Target, an alkaline phosphatase from Flavobacteriales: MRNYRYLFSSFFIAMLLILACDPDDDSSDETNHTITVDDTKIDRKVLIIGIDGFRSDVMNLTSTPFINDLIQNKNTYSNINHIAEGITYSGPNWSSILTGVHMDKHNVLNNDFDNDNYSEYPSFFHYISSADSSKKTASIVNWIPINTYLMSDYADYAPLNYINDSEVLEHTKNLLLNDNPINTDVIFIHFDELDATGHAHGFSGDVQEYVDKANQLDSYTSELYEIIQNKRLNGEDWLLMVVSDHGGEGTSHGDANNPNINRTIFISEHPSVEFQAGCCYFSSQADIGPTVLNFLGITSTKFDESTDGYSIILN

Starting design, a 64-residue minibinder: SEEEIKELAEELIEAIEEFAELLKEDDDLLGMIEKYKAFSKISHLANQLAFAIRKKAKEEEENE

In silico complex, binder last:
């Protein structure tokens, strides 16, 4: 009986498509895409902090005091059971985070980015630039394949030279502190050394090297938050997001059925937006894109038709 | 608005019915993704409905 439901639904959809295709040229659907911007949100800005390989049970008041304080004392969405893609590799997960679609659409199933479908499902950065060419975007990554295969096509600034996590931090501070003539409005950054430490020593709160690296990245996050807070005092309206691609177990993260691997973090902070309640909304890697576009007041009919995610900001 | 609440409630009912039909199927990876998408839609609509209700109640207090 379930198979008849699928066949009936598919048959109905196919019949509707047949009836809707009176003209031979379907180019009219392509010309109906619109993109609009809410003028009340025009000056909004976003910092997205990616921390690769963050096993969420490493978090406590000693290891990650800043992130714990953020969750407890600021207006946040927080999910420490944020579910990775069904393939718990970095490529699939960063692709979903940065495109707003799942693996069945972007087709990145490994870290080689073989047969990516980014031409159909671009980074959501594409829609930011399309909505307002004066908005400047950056992707500053330790793990260069993110920029090589995706973000160099969609961010205004996406360097392709290898840099470590402290250099990611320094570069981001330079963009934020405006001694740089480029005033960057949306910044994605990627820290890799927690994942690298997990591979070298173990992904666990019981592994001192992993705990120490988590603490260092917590401190980096605190430094960036301090800059964001100063910018808010000067009238800039910033959304902060902290997201990871997967956790880990032992020295790897290939077993997608292991909850220490498939559960990670997604945290977002803003002084006044109304977030989804973590108890009642279970975020996915596809949710970052819709959340950013919602906060920026950008509506794209093409993105809305293609995305698999939902904004964590209530309208 | 009253209309917004009604529209969200209708969408939520439809999303729950779609999810319930998907639960009757055996799954491979693609089927699991479809269930995740359907569940995410339910969660989203429920929260949007709760928000719309709180917003309407606030507007009525302000108009007294």
């Amino acid at each position: 009986m379930r198979n008849y439901r699928y066949l009936f639904s598919s048959f109905f959809i196919a019949m509707l498509l047949i009836l809707a295709c009176d003209p031979d040229d379907d180019s009219s659907d392509e010309t109906n895409h619109t993109i609009t911007v809410d003028d009340t949100k025009i000056d909004r800005k976003v910092l997205i902090i990616g921390i690769d390989g963050f096993r969420s049970d490493v978090m406590n008041l000693t290891s990650t005091p800043f992130i714990n304080d953020l969750i407890q004392n600021k207006n946040t969405y927080s999910n420490i059971n944020h579910i990775a893609e069904g393939i718990t590799y970095s490529g699939p997960n960063w692709s979903s985070i940065l495109t707003g679609v799942h693996m069945d659409k972007h087709n990145v199933l490994n870290n080689d980015f073989d047969n990516d479908n980014y031409s159909e499902y671009p980074s959501f950065f594409h829609y930011i630039s399309s909505a307002d060419s004066s908005k400047k975007t950056a992707s500053i990554v330790n793990w260069i394949p993110i920029n090589t295969y995706l973000m160099s096509d969609y961010a205004d600034y996406a360097p392709l030279n290898y840099i470590n996590d402290s250099e990611v931090l320094e570069h981001t501070k330079n963009l934020l502190l405006n001694d740089n003539p480029i005033n960057t409005d949306v910044i994605f950054i990627h820290f890799d050394e927690l994942d690298a430490t997990g591979h070298a020593h173990g992904f666990s709160g019981d592994v001192q090297e992993y705990v120490d690296k988590a603490n260092q990245l917590d401190s980096y996050t605190s430094e960036l938050y301090e800059i964001i807070q100063n910018k808010r005092l000067n009238g800039e309206d910033w959304l902060l997001m902290v997201v990871s691609d997967h956790g880990g177990e032992g020295t790897s993260h290939g077993d997608a059925n292991n909850p220490n691997i498939n559960r990670t973090i997604f945290i977002s902070e803003h002084p006044s937006v109304e977030f989804q309640a973590g108890c009642c909304y279970f975020s996915s890697q596809a949710d970052i894109g819709p959340t950013v576009l919602n906060f920026l007041g950008i509506t794209s009919t093409k993105f809305d038709e293609s995305t698999d995610g939902y904004s964590i900001i209530l309208n | 608005s009253e209309e917004e609440i009604k529209e969200l409630a209708e969408e939520l009912i439809e999303a729950i019915e779609e999810f319930a039909e998907l639960l009757k199927e055996d799954d491979d990876l693609l089927g699991m993704i479809e269930k995740y998408k359907a569940f995410s839609k339910i969660s989203h609509l429920a929260n949007q409905l709760a928000f719309a209700i709180r917003k309407k109640a606030k507007e009525e207090e302000e108009n007294e």

The site was mostly target loops, contacted by the binder's second helix. Near one end, binder I33 lay against target H102 and D104, and binder K37 paired with target D104 and D308. The middle of the helix covered target F282 and Y310, and the far end reached target Q276, L314 and E274. All structures here were modelled, and each outcome is a prediction from a computed interface score, not a measurement.

The starting design served as the first reference, meaning the best design so far, on which each mutant was built.

## Mutant 1: E25D

Binder E25 sat in a loop, with no persistent target contact. Shortening it to aspartate gave a design superior by the score, which became the reference. D25 made no lasting contact either, and binder S43 stopped touching target Y281, so the contacts do not explain the gain.

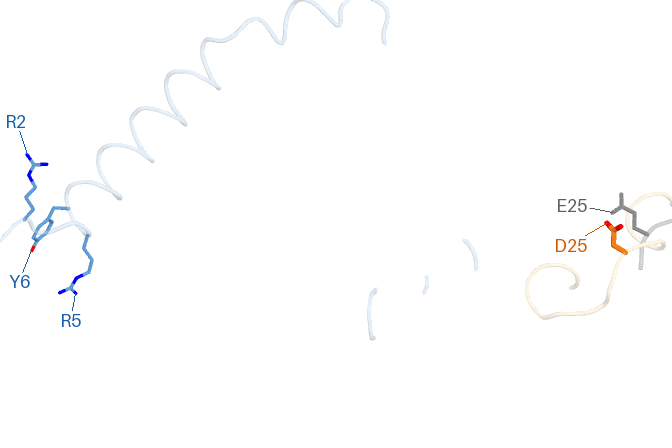
E25D with target R2, R5 and Y6, showing the old side chain in gray, the new one in orange and target residues in blue. Throughout, dashed lines are the polar contacts of just the one model drawn; only those that persist from model to model count as bonds in the text.

## Mutant 2: I33D

This swap put an acid at binder I33, which rested against target M103 and D104. The mutant was far inferior by the score and was dropped. No reliable pose emerged. Aspartate probably removed a hydrophobic contact while bringing a negative charge beside target D104.

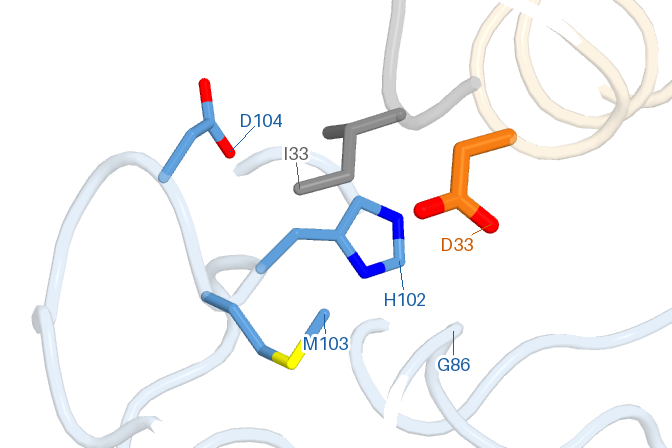
I33D with target G86, H102, M103 and D104.

## Mutant 3: F51L

Binder F51, late in the helix, lay against target L314 and N315. By the score, leucine was inferior, so phenylalanine stayed. L51 reached only target L314. Elsewhere, binder L29 picked up target G86 and M103, while binder Y36 lost target H102 and S284. A broad ring may cover this patch better than a smaller aliphatic side chain.

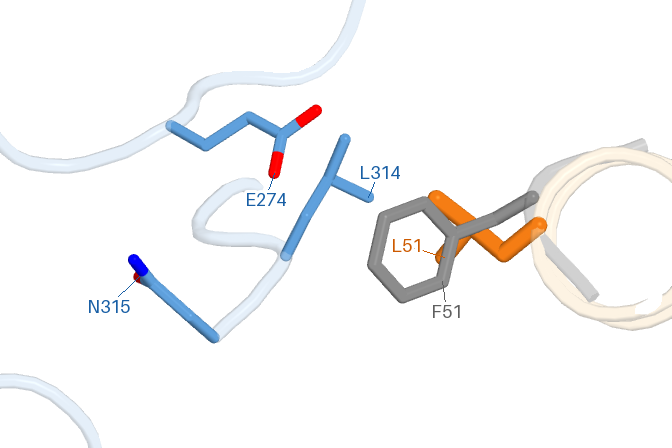
F51L beside target E274, L314 and N315.

## Mutant 4: S43V

In mid-helix, binder S43 hydrogen-bonded to the backbone of target F282. Valine proved superior by the score and was carried forward.

V43 only grazed target Q276, Y281 and F282, but the pose shifted. Binder N47 gained a hydrogen bond to target Q276 and left target Y281, and binder Y36 lost target H102 and S284. The benefit may have come from this reseating of the helix, which apparently outweighed the loss of the serine hydroxyl.

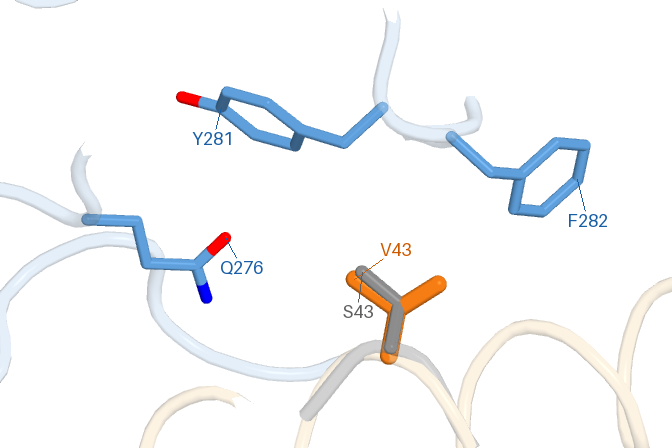
S43V with target Q276, Y281 and F282, the old binder overlaid on the new pose.

## Mutant 5: F51R

Binder F51 now touched target E274, L314 and N315. Arginine in its place came out far inferior by the score, leaving the reference unchanged. The binder could not be placed with confidence. Although arginine could in principle pair with target E274, nonpolar contact with L314 seemed to matter more.

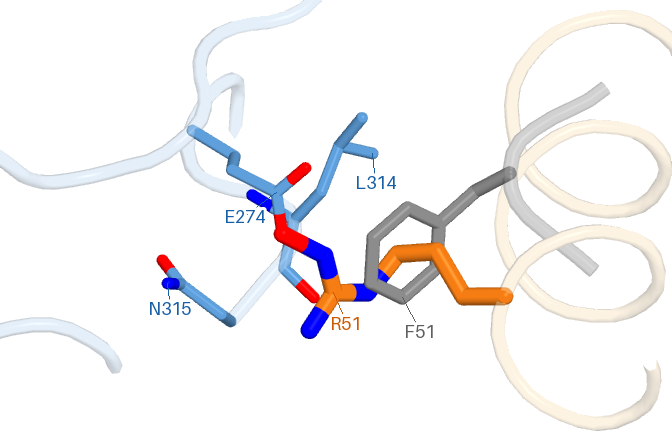
F51R with target E274, L314 and N315.

## Mutant 6: L30N

Binder L30, near the start of the helix, made only glancing contact with target L16 and D104. The asparagine mutant was far inferior by the score and was set aside. N30 still brushed target D104, and so small a contact change explains little. Asparagine's weaker helix preference might have unsettled this turn.

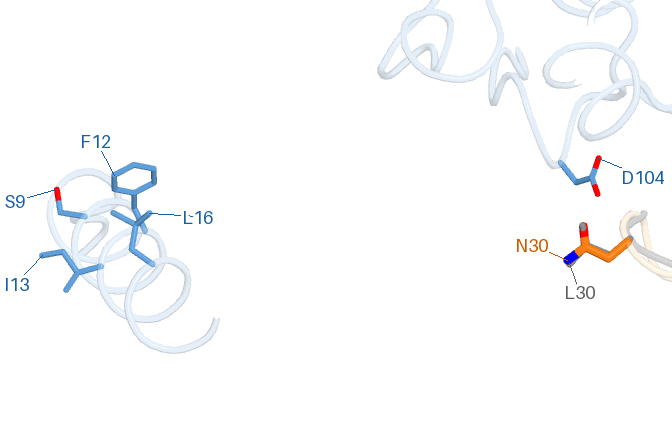
L30N with target S9, F12, I13, L16 and D104.

## Mutant 7: N47L

Binder N47 both pressed against target Q276 and hydrogen-bonded to it. The reference held, as leucine was far inferior by the score. There was no dependable pose. Leucine is similar in size, but its side chain cannot hydrogen-bond, which suggests that the amide mattered.

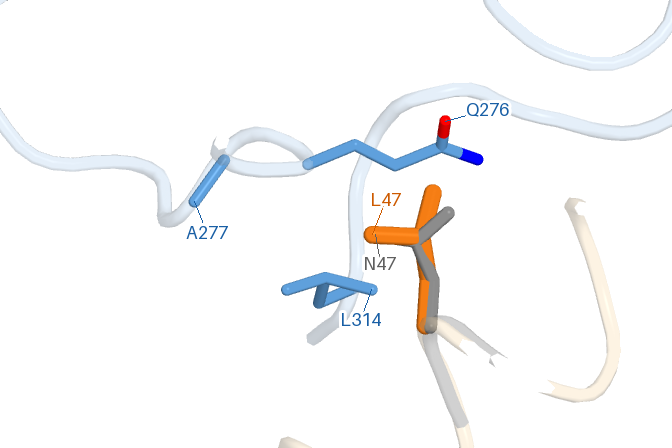
N47L overlaid on the earlier pose, with target Q276, A277 and L314.

## Mutant 8: D28K, L30V and V43L

Binder loop residue D28 had no regular target partner. Binder L30 skimmed target L16 and D104, and binder V43 skimmed target Q276, Y281 and F282. Together the swaps were far inferior by the score, and none was kept. The pose was uncertain. The charge reversal, the β-branched residue at 30 or the extra bulk at 43 could each have contributed.

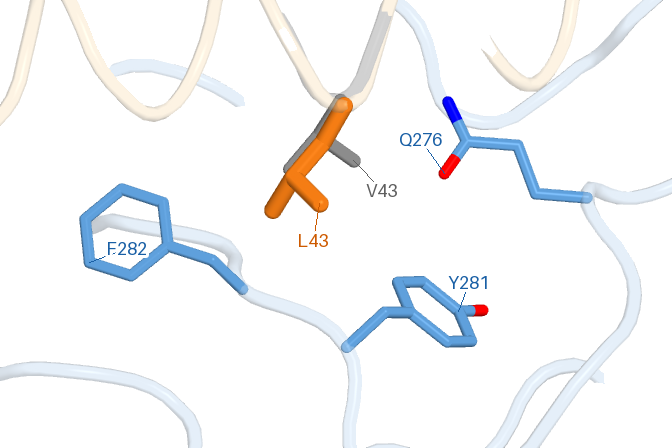
V43L overlaid on the earlier pose, with target Q276, Y281 and F282.

## Mutant 9: Y36V, Q48L and F51Y

Binder Y36 lay against target I83 and F282, binder Q48 just reached target L314, and binder F51 covered target E274, L314 and N315. Superior by the score, this triple mutant became the reference.

V36 kept target F282 but lost I83, L48 still only grazed target L314, and Y51 kept target E274 and L314 without N315. Tyrosine preserved the ring, and leucine suits a helix, but no new contact accounts for the gain and no single swap can be credited.

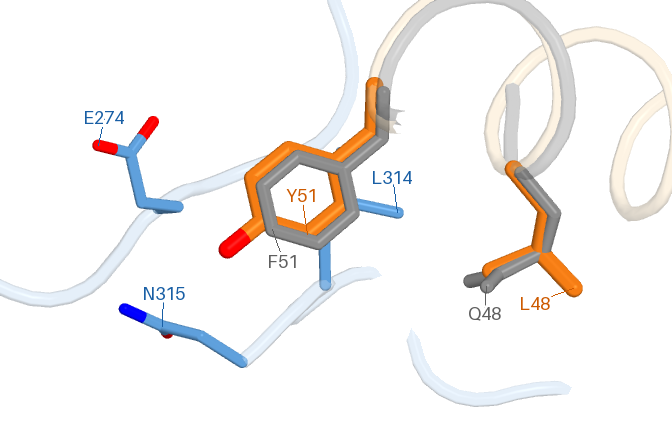
F51Y and Q48L with target E274, L314 and N315.

## Mutant 10: K37Y

Binder K37 formed salt bridges with target D104 and D308 and leaned on H102, with the target's like-charged K105 nearby. Tyrosine was far inferior by the score, so lysine remained.

In a shifted pose, Y37 touched target H102 and S284. Binder L29 moved from target G86, I87 and M103 to A256 and N257, and binder S40 gained a hydrogen bond to the target F282 backbone. These contacts apparently could not replace the charge pairing.

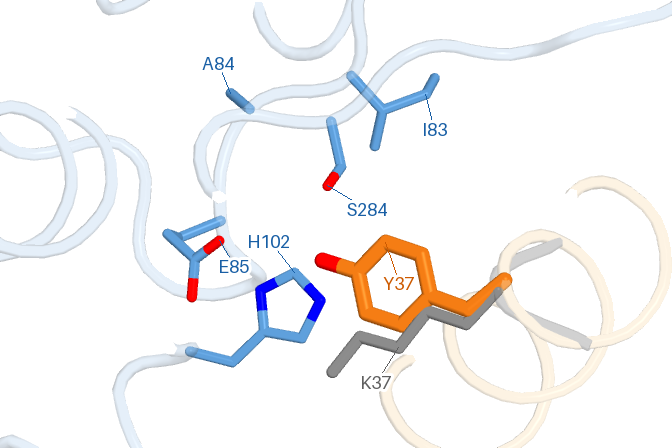
K37Y with target I83, A84, E85, H102 and S284, the old binder overlaid on the new pose.

## Mutant 11: L29E, K41R and L48V

Binder L29 nestled against target G86, I87 and M103, binder K41 lay on target Y310, and binder L48 lightly touched target L314. By the score this combination was far inferior, and it was discarded. No trustworthy pose was found. Placing glutamate against a nonpolar patch is a plausible cause, though it was not tested alone.

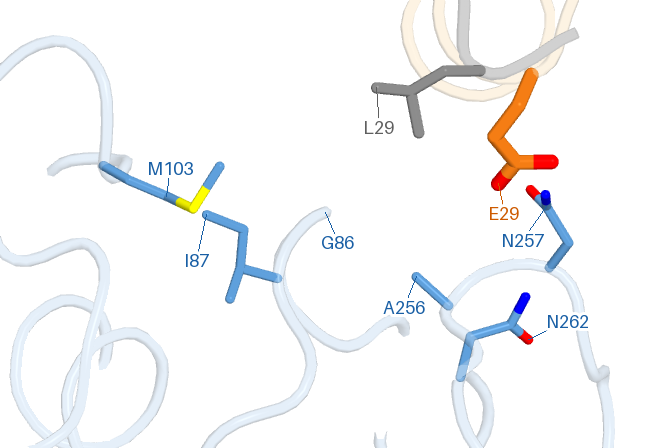
L29E with target G86, I87, M103, A256, N257 and N262.

## Mutant 12: N47R

This swap lengthened binder N47, the hydrogen-bond partner of target Q276. The result was far inferior by the score, and asparagine stayed. The binder's placement was unresolved. Arginine can donate hydrogen bonds, so, taken with N47L, this suggests that the position needed a side chain both short and polar.

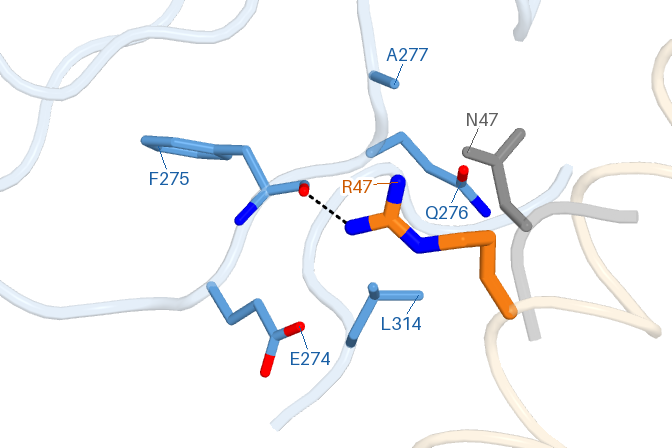
N47R with target E274, F275, Q276, A277 and L314.

## Mutant 13: K37H, H44Y and R54N

Binder K37 bridged target D104 and D308, binder H44 rested on target Y310, and binder R54 paired with target E274. The mutant, far inferior by the score, was not kept. It gave no convincing pose. Removing positive partners for target acids at both ends of the site probably hurt, although the larger ring at 44 may have too.

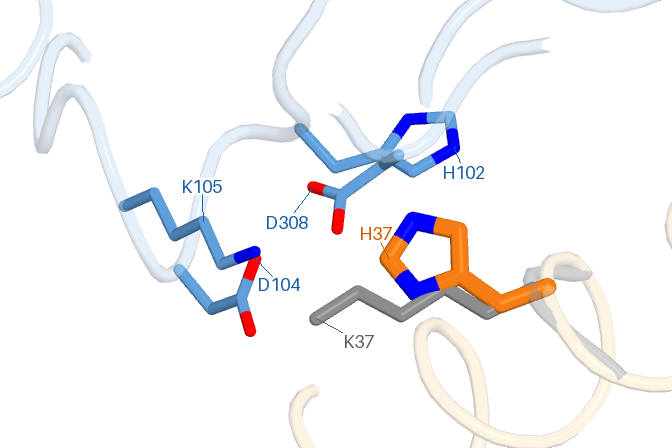
K37H overlaid on the earlier pose, with target H102, D104, K105 and D308.

## Mutant 14: S40F, V43R and Y51R

Binder S40 contacted target Y310, binder V43 now sat against target F282, and binder Y51 met target E274 and L314. These swaps were far inferior by the score, and the reference stood. No pose could be assigned reliably. Arginine at 51 had already fared poorly alone, and bulkier residues at 40 and 43 may have added crowding.

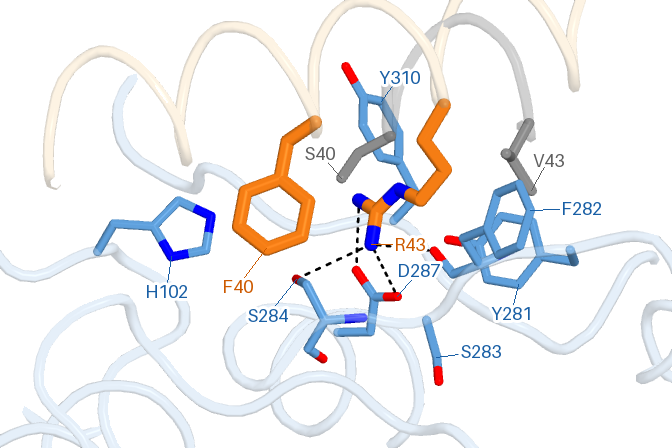
V43R and S40F with target residues including Y281, F282, S284 and Y310.

## Mutant 15: V36R, K37Q and Y51M

Binder V36 touched target F282, binder K37 paired with target D104 and D308, and binder Y51 lay over target E274 and L314. Against the reference, the mutant was far inferior by the score and was dropped.

It adopted a different pose. R36 still touched target F282 but approached the like-charged target R263, Q37 only brushed target I83 and S284, and M51 kept just target L314. Repulsion, lost salt bridges and the missing ring could all have played a part.

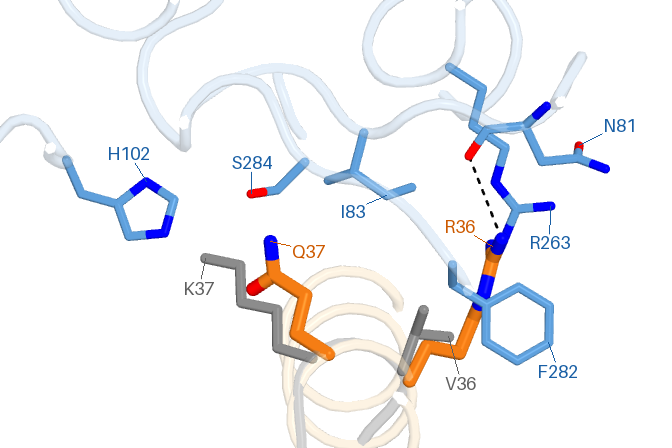
K37Q and V36R with target residues including I83, R263, F282 and S284, the old binder overlaid on the new pose.

## The best design and what the target favored

Mutant 9 was the best overall, carrying E25D, Y36V, S43V, Q48L and F51Y. It was far superior to the start by the score, with a confidently predicted interface.

Final sequence: SEEEIKELAEELIEAIEEFAELLKDDDDLLGMIEKVKAFSKIVHLANLLAYAIRKKAKEEEENE

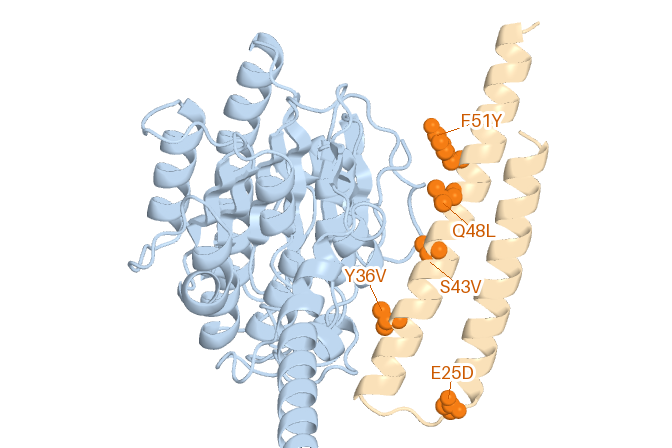
The final complex, with the target pale blue, the binder pale orange and side chains that differ from the start as orange spheres.

The predictions favor a helix with lysine at 37 for target D104 and D308, a short amide at 47 for target Q276, a hydrophobic residue at 33 by target M103, and an aromatic ring at 51 over target L314. Single swaps also support leucine at 30 and valine at 43.

Other binder contacts were never tested alone: L29 on target I87 and M103, V36 and F39 on target F282, S40, K41 and H44 around target Y310, and R54 paired with target E274. They are sensible features to retain, on weaker evidence.

The predictions disfavor an acid at 33, asparagine at 30, loss of the positive charge at 37, and leucine or arginine at either 47 or 51.